# Nanobody substitutions at an interface with YcgR

The target was the flagellar brake protein YcgR from an unclassified member of Candidatus Hydrogenedentes.

Target sequence: MEKRKLPRHSVGGSLKAAIKSLLGRDPDMPEIIRANVLDLSHGGAGLCVEVVSCHPYQPGNPIFIEIKLANGTLIGSEGEVKWTRPLPDQTGYQLGVQFKKIDNQDKVRLHKFLNELDKKRVKG

Starting nanobody, numbered sequentially: QVQLVETGGGSVQAGDSLTLSCAASERNSRIHVMGWYRQVPGKEREPVAALSVSFGKTNYADSVEGRFTISRDNAKNTMYLRMSSLKPEDTAVYYCAAFQLGLFEPQLRYWGQGTQVTVSS

Structure prediction before any mutation:
């Protein structure tokens, strides 16, 4: 858990993400890992990757991530792995990702989505 | 749209050095990775070196590790491949490439037209 960060929004694994290491061998043929999003903020995401035989990611690794938001909108970011943790039963891994570079359109989309979650929480 | 133009190819002898340049027509903030590929007639194009645009991290094919260096001059929108200790096996057409990565979305690929490098014994 990062301190000094804006509040994270738990999404309970309802959103899908895909990640790729920027250190891969062939950018033309990327190896893609699918994940569920546990929580989301303006600055990062907590992910759960299930059913993997090998976990290639280390803290500090540069990655590209896309997240499919509930409204069907995709956002993409270059980011950095901040931490990894195997699940207790070895069924997968959790990853903490910090967003490093999001283009302006995707920043707006992410901001709008997180604000809608805040509005639902206040109304409900 | 990004247009890529390679220069610097030519004929050299084994052991020589050569530097390739790849000029991009414009800065594109959505390009995530740039790199060099090479192709020998009758074979598939293969990766040689790659560079993450934002982080500056590099990756090399095993066959060129320690001999080739990829770099980028942000001010000139130009990428370079410095090739040293060249071998006849390095003879190929060299292509520069730029990628806008896509995982759920399609990946966008921009290729130069290539420059010939020939290394004689």

All structures and binding changes were computed predictions, and none was checked by measurement.

## CDR1 and the flanking contacts

The first variant combined p.His32Lys (CDR1), p.Lys57Arg (CDR2) and p.Gln107Lys (CDR3). In the starting reference, His32 lay against target Phe64 and Glu78, Lys57 grazed target Leu23 and Pro62, and Gln107 hydrogen-bonded to the target Pro27 backbone. This form of the binder was predicted to grip far less tightly and was discarded. It had no reliable pose, and no single substitution could be blamed.

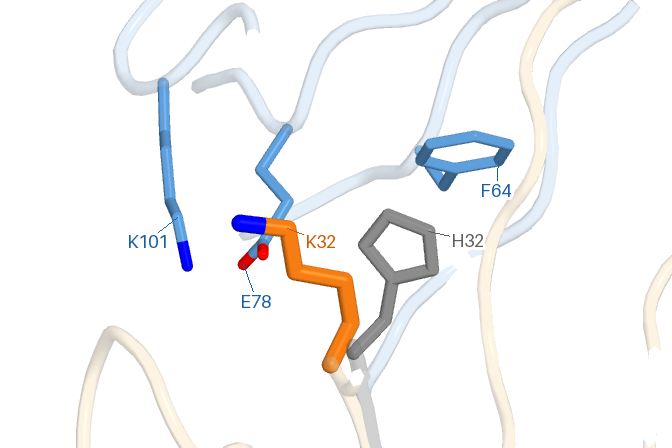
p.His32Lys overlaid on the reference pose, with the old side chain gray, the new one orange, and target Phe64, Glu78 and Lys101 blue. These views use one predicted model apiece and draw its polar contacts as dashes; the text follows the consensus of the predictions, so the two can differ.

In CDR1, p.Ser29Asp replaced a serine whose backbone hydrogen-bonded to target Lys101. With this substitution, the binder was predicted to bind more tightly, and it became the reference. Asp29 kept the bond, and binder Glu105 no longer sat near the like-charged target Glu66. The added negative charge may have complemented the target lysine, although no salt bridge appeared.

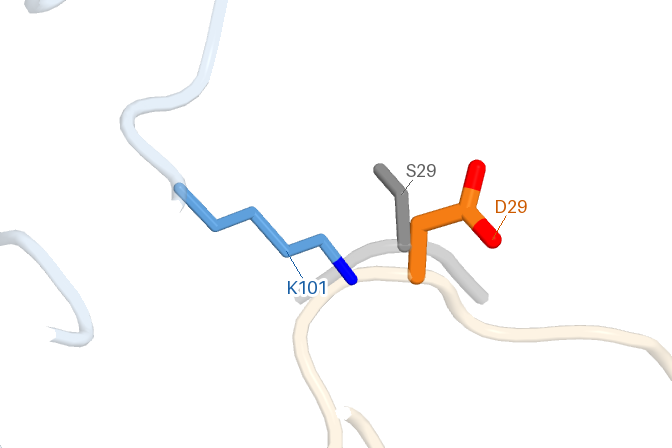
p.Ser29Asp beside target Lys101.

Next, p.Lys57Ile and p.Phe99Ile altered a lysine touching target Leu23 and a CDR3 ring resting on target Pro27 and Asp28. The computed consequence for complex formation was a loss, and neither was kept. Ile57 added contact with target Pro62, but Ile99 reached only Pro27, and binder framework residue Tyr37 lost its hydrogen bonds to target Asp26 and Asp28. The ring may have helped seat this target loop.

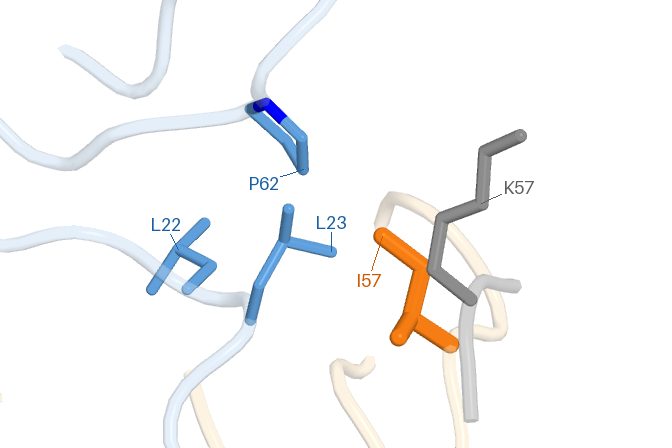
p.Lys57Ile with target Leu22, Leu23 and Pro62.

## CDR3 and its neighbours

The substitution p.Leu103Trp enlarged a leucine nestled among target Ala18, Ile19, Lys20, Ile32, Phe64, Ile65 and Glu66. The variant showed a large loss of predicted affinity and was dropped. No dependable pose emerged, possibly because the indole was too bulky for so enclosed a site.

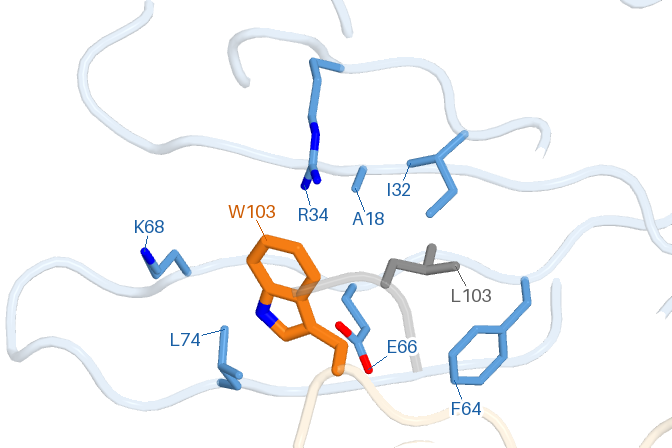
p.Leu103Trp overlaid on the reference pose, near target Ala18, Ile32, Phe64 and Glu66.

Another variant paired p.Phe104Glu with p.Arg109Trp. Phe104 had covered a patch including target Ala17, Ala18, Glu66 and Leu74, while Arg109 formed a salt bridge with target Asp28. Modelling suggested much poorer binding, so the reference stood. The pose was uncertain, but placing a carboxylate near target Glu66 and removing the salt bridge were both plausible costs.

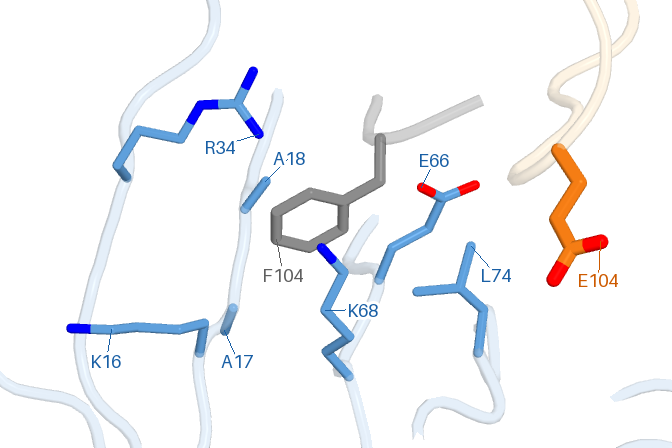
p.Phe104Glu overlaid on the reference pose, near target Ala18, Glu66, Lys68 and Leu74.

The pair p.Phe55Leu and p.Phe104Tyr changed a CDR2 ring touching target Leu22, Pro62, Glu78 and Lys100, along with the same CDR3 ring. This form was predicted to grip more tightly, and both substitutions were carried forward. Tyr104 kept most of the ring's packing and added a hydrogen bond to the target Ala17 backbone. Leu55 made only light contacts, while binder Val33, Ser52 and Asn59 settled against target Leu22 or Leu23, and binder residues 29, 30 and 54 lost polar contacts. Either the new hydroxyl or the repacking could have explained the gain.

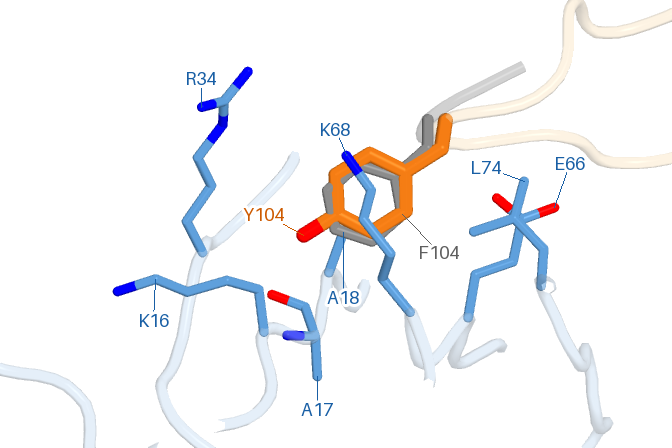
p.Phe104Tyr with target Ala17, Ala18, Glu66 and Leu74.

With p.Leu101Tyr, a leucine lying against target Phe64 became aromatic. The binder was predicted to bind more loosely, and leucine was retained. Tyr101 additionally reached target Lys20, Leu22 and Pro30 and hydrogen-bonded to the Pro27 backbone, but the recently gained packing on target Leu22 and Leu23 disappeared. The larger ring may have made its contacts at its neighbours' expense.

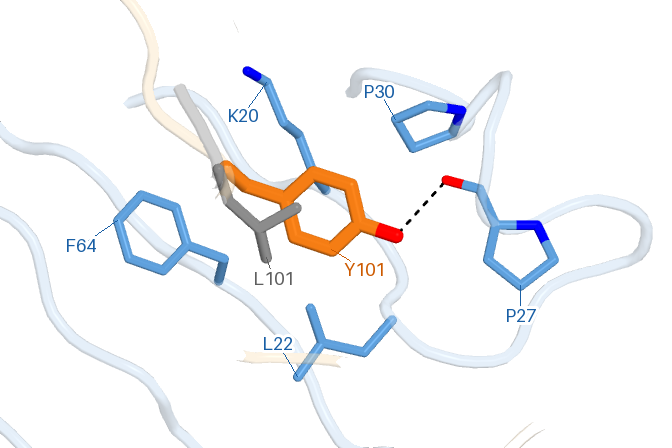
p.Leu101Tyr among target Lys20, Leu22, Pro27, Pro30 and Phe64.

The substitution p.Arg109Ser removed the arginine paired with target Asp28. It made essentially no difference to computed complex formation and was not adopted. Ser109 hydrogen-bonded to the same aspartate, perhaps compensating for the salt bridge.

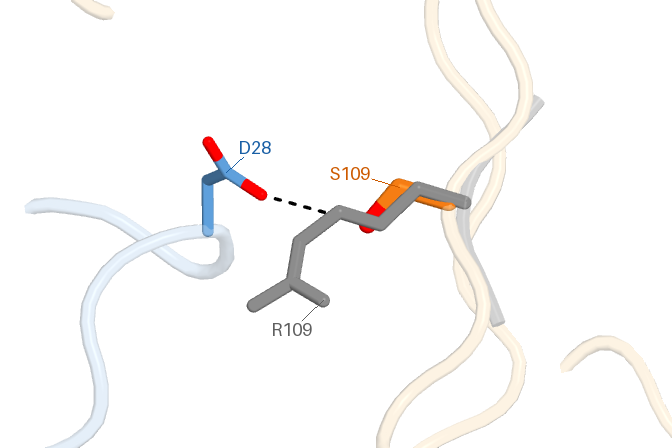
p.Arg109Ser beside target Asp28.

The combination p.His32Leu, p.Leu103Met and p.Tyr104Val changed the histidine on target Phe64 and Glu78 and both CDR3 residues whose backbones bonded to target Glu66. Predicted affinity fell sharply, and the variant was rejected. It could not be placed with confidence, so loss of the aromatic surface at binder position 104 was only one possible cause.

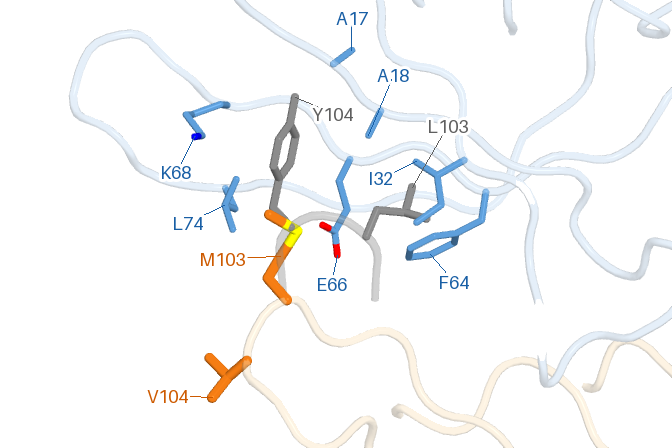
p.Leu103Met and p.Tyr104Val overlaid on the reference pose, near target Ala18, Phe64, Glu66 and Leu74.

## The edge near target Asp103

In CDR1, p.Arg30Lys replaced an arginine that only brushed target Asp103. Modelling suggested essentially unchanged binding, and arginine stayed. Lys30 formed a salt bridge with that aspartate, but such a pair may be worth little where water competes for both charges.

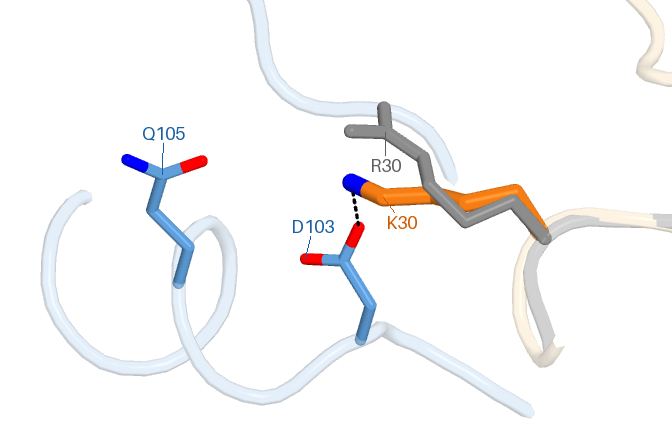
p.Arg30Lys with target Asp103 and Gln105.

## CDR2 and the middle of CDR3

The substitutions p.Ser52Val and p.Tyr104Trp altered a CDR2 serine touching target Leu22 and the tyrosine bonded to target Ala17. This form was predicted to grip far less tightly and was set aside. Val52 still touched Leu22, and Trp104 packed broadly but lacked the Ala17 bond. Binder Glu105 and Arg109 also lost hydrogen bonds. Because phenylalanine had managed without the Ala17 bond, added bulk at either position seemed a likelier cause.

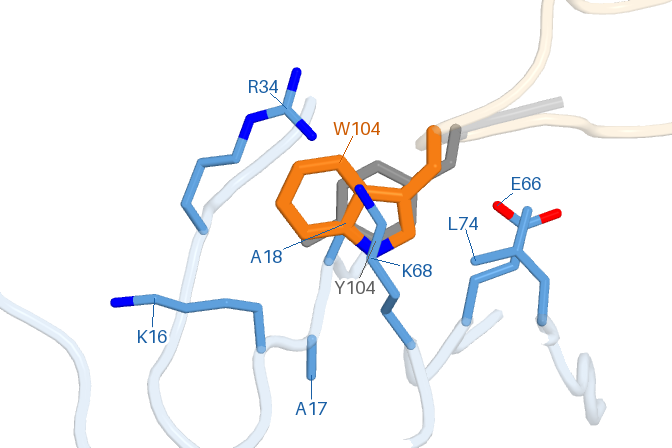
p.Tyr104Trp with target Lys16, Ala17, Arg34, Glu66 and Leu74.

Within CDR3, p.Gly102Thr, p.Tyr104Pro and p.Glu105Arg came together. Gly102 had skimmed target Phe64 and Glu66, while Tyr104 and Glu105 each touched target Leu74 and bonded through their backbones to Glu66. The binder was predicted to bind much more loosely, leaving the reference in place. Thr102 made only faint contacts, Pro104 made no lasting ones, and Arg105 lay near the like-charged target Lys20. Proline lacks both an aromatic ring and a backbone NH, which probably contributed.

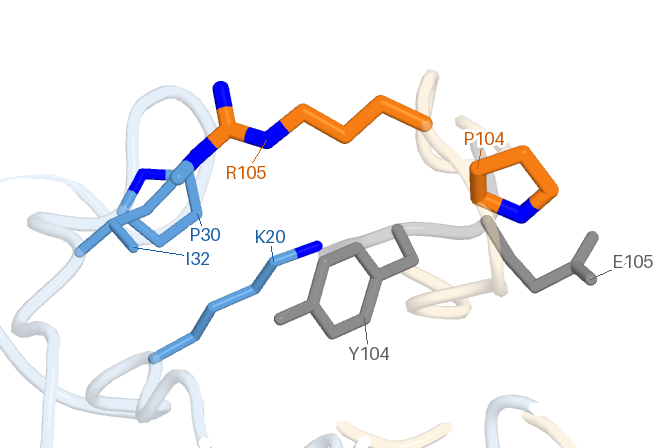
p.Tyr104Pro and p.Glu105Arg with target Lys20, Pro30 and Ile32, the old binder overlaid on the new pose.

The pair p.His32Lys and p.Tyr104Phe revisited the histidine on target Phe64 and Glu78 and the tyrosine bonded to target Ala17. The computed consequence for complex formation was a large loss, and neither was kept. No trustworthy pose was available, but earlier references had accommodated Phe104, so suspicion fell on Lys32.

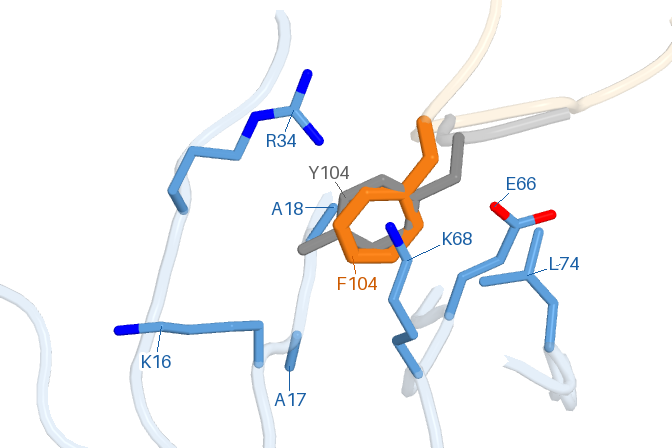
p.Tyr104Phe with target Ala17, Ala18, Glu66 and Lys68.

Another variant joined p.Ser54Asn, p.Lys57Val and p.Gly102Arg. Ser54 had grazed target Glu78 and Lys101, Lys57 rested on target Pro62, and Gly102 skimmed target Phe64 and Glu66. The variant gained predicted affinity and became the reference. Asn54 hydrogen-bonded to Glu78 and packed against it and Lys101, Val57 kept the Pro62 contact, and Arg102 only brushed Glu66. Binder Arg30 gained salt bridges to target Asp103 and Asp106, while binder Glu105 lost its contacts. Asparagine's longer reach may have helped, although its effect was not isolated.

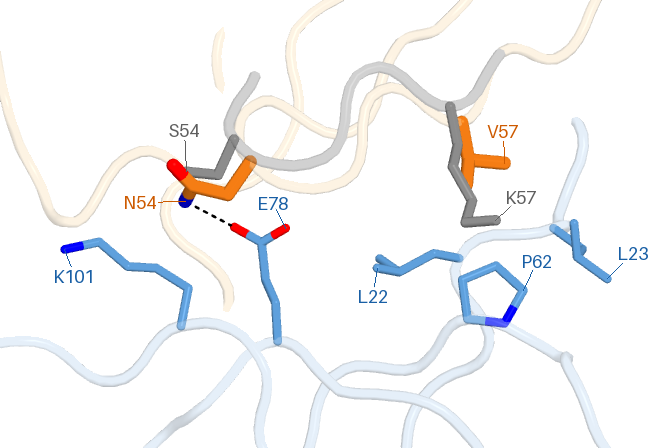
p.Ser54Asn and p.Lys57Val with target Leu23, Pro62, Glu78 and Lys101.

The substitutions p.Tyr104Phe and p.Arg109Lys changed a tyrosine now bonded to the target Ala17 and Ala18 backbones and the arginine paired with target Asp28. Modelling suggested about the same binding, so the reference was retained. Phe104 lost those two bonds but kept most of the packing, and Lys109 preserved the salt bridge. This implied that the ring mattered more than its hydroxyl.

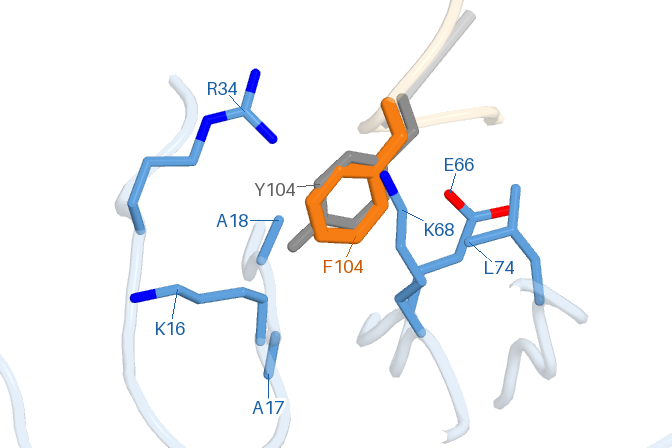
p.Tyr104Phe among target Lys16, Ala17, Ala18, Glu66 and Leu74.

## The whole interface

The best design carried p.Ser29Asp, p.Ser54Asn, p.Phe55Leu, p.Lys57Val, p.Gly102Arg and p.Phe104Tyr. It was predicted to bind far better than the starting nanobody, with a confidently modelled interface.

Final sequence: QVQLVETGGGSVQAGDSLTLSCAASERNDRIHVMGWYRQVPGKEREPVAALSVNLGVTNYADSVEGRFTISRDNAKNTMYLRMSSLKPEDTAVYYCAAFQLRLYEPQLRYWGQGTQVTVSS

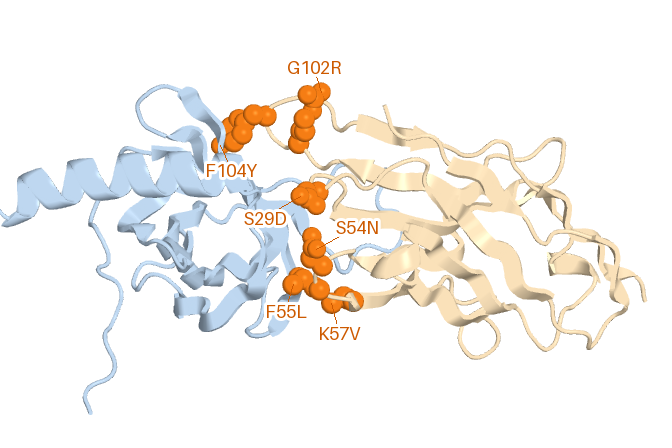
The final complex, with the target pale blue, the binder pale orange and the substituted side chains as orange spheres.

The predictions favored a CDR3 with Leu103 and either Tyr104 or Phe104 against the target strands around Ala18 and Glu66, supported by binder Leu101 and His32 on target Phe64. Binder Phe99 and Tyr37 held the target loop from Asp26 to Asp28. Binder Asp29 was favored on its own, whereas polar Asn54, aliphatic Leu55 and Val57, and Arg102 were favored only within combinations. Binder position 30 accepted either arginine or lysine, and position 109 accepted arginine, lysine or serine.

The predictions argued against larger aromatic residues at binder positions 101 and 103. Less directly, from combined substitutions, they also disfavored replacing binder His32 or Phe99, or placing glutamate, valine, proline or tryptophan at position 104.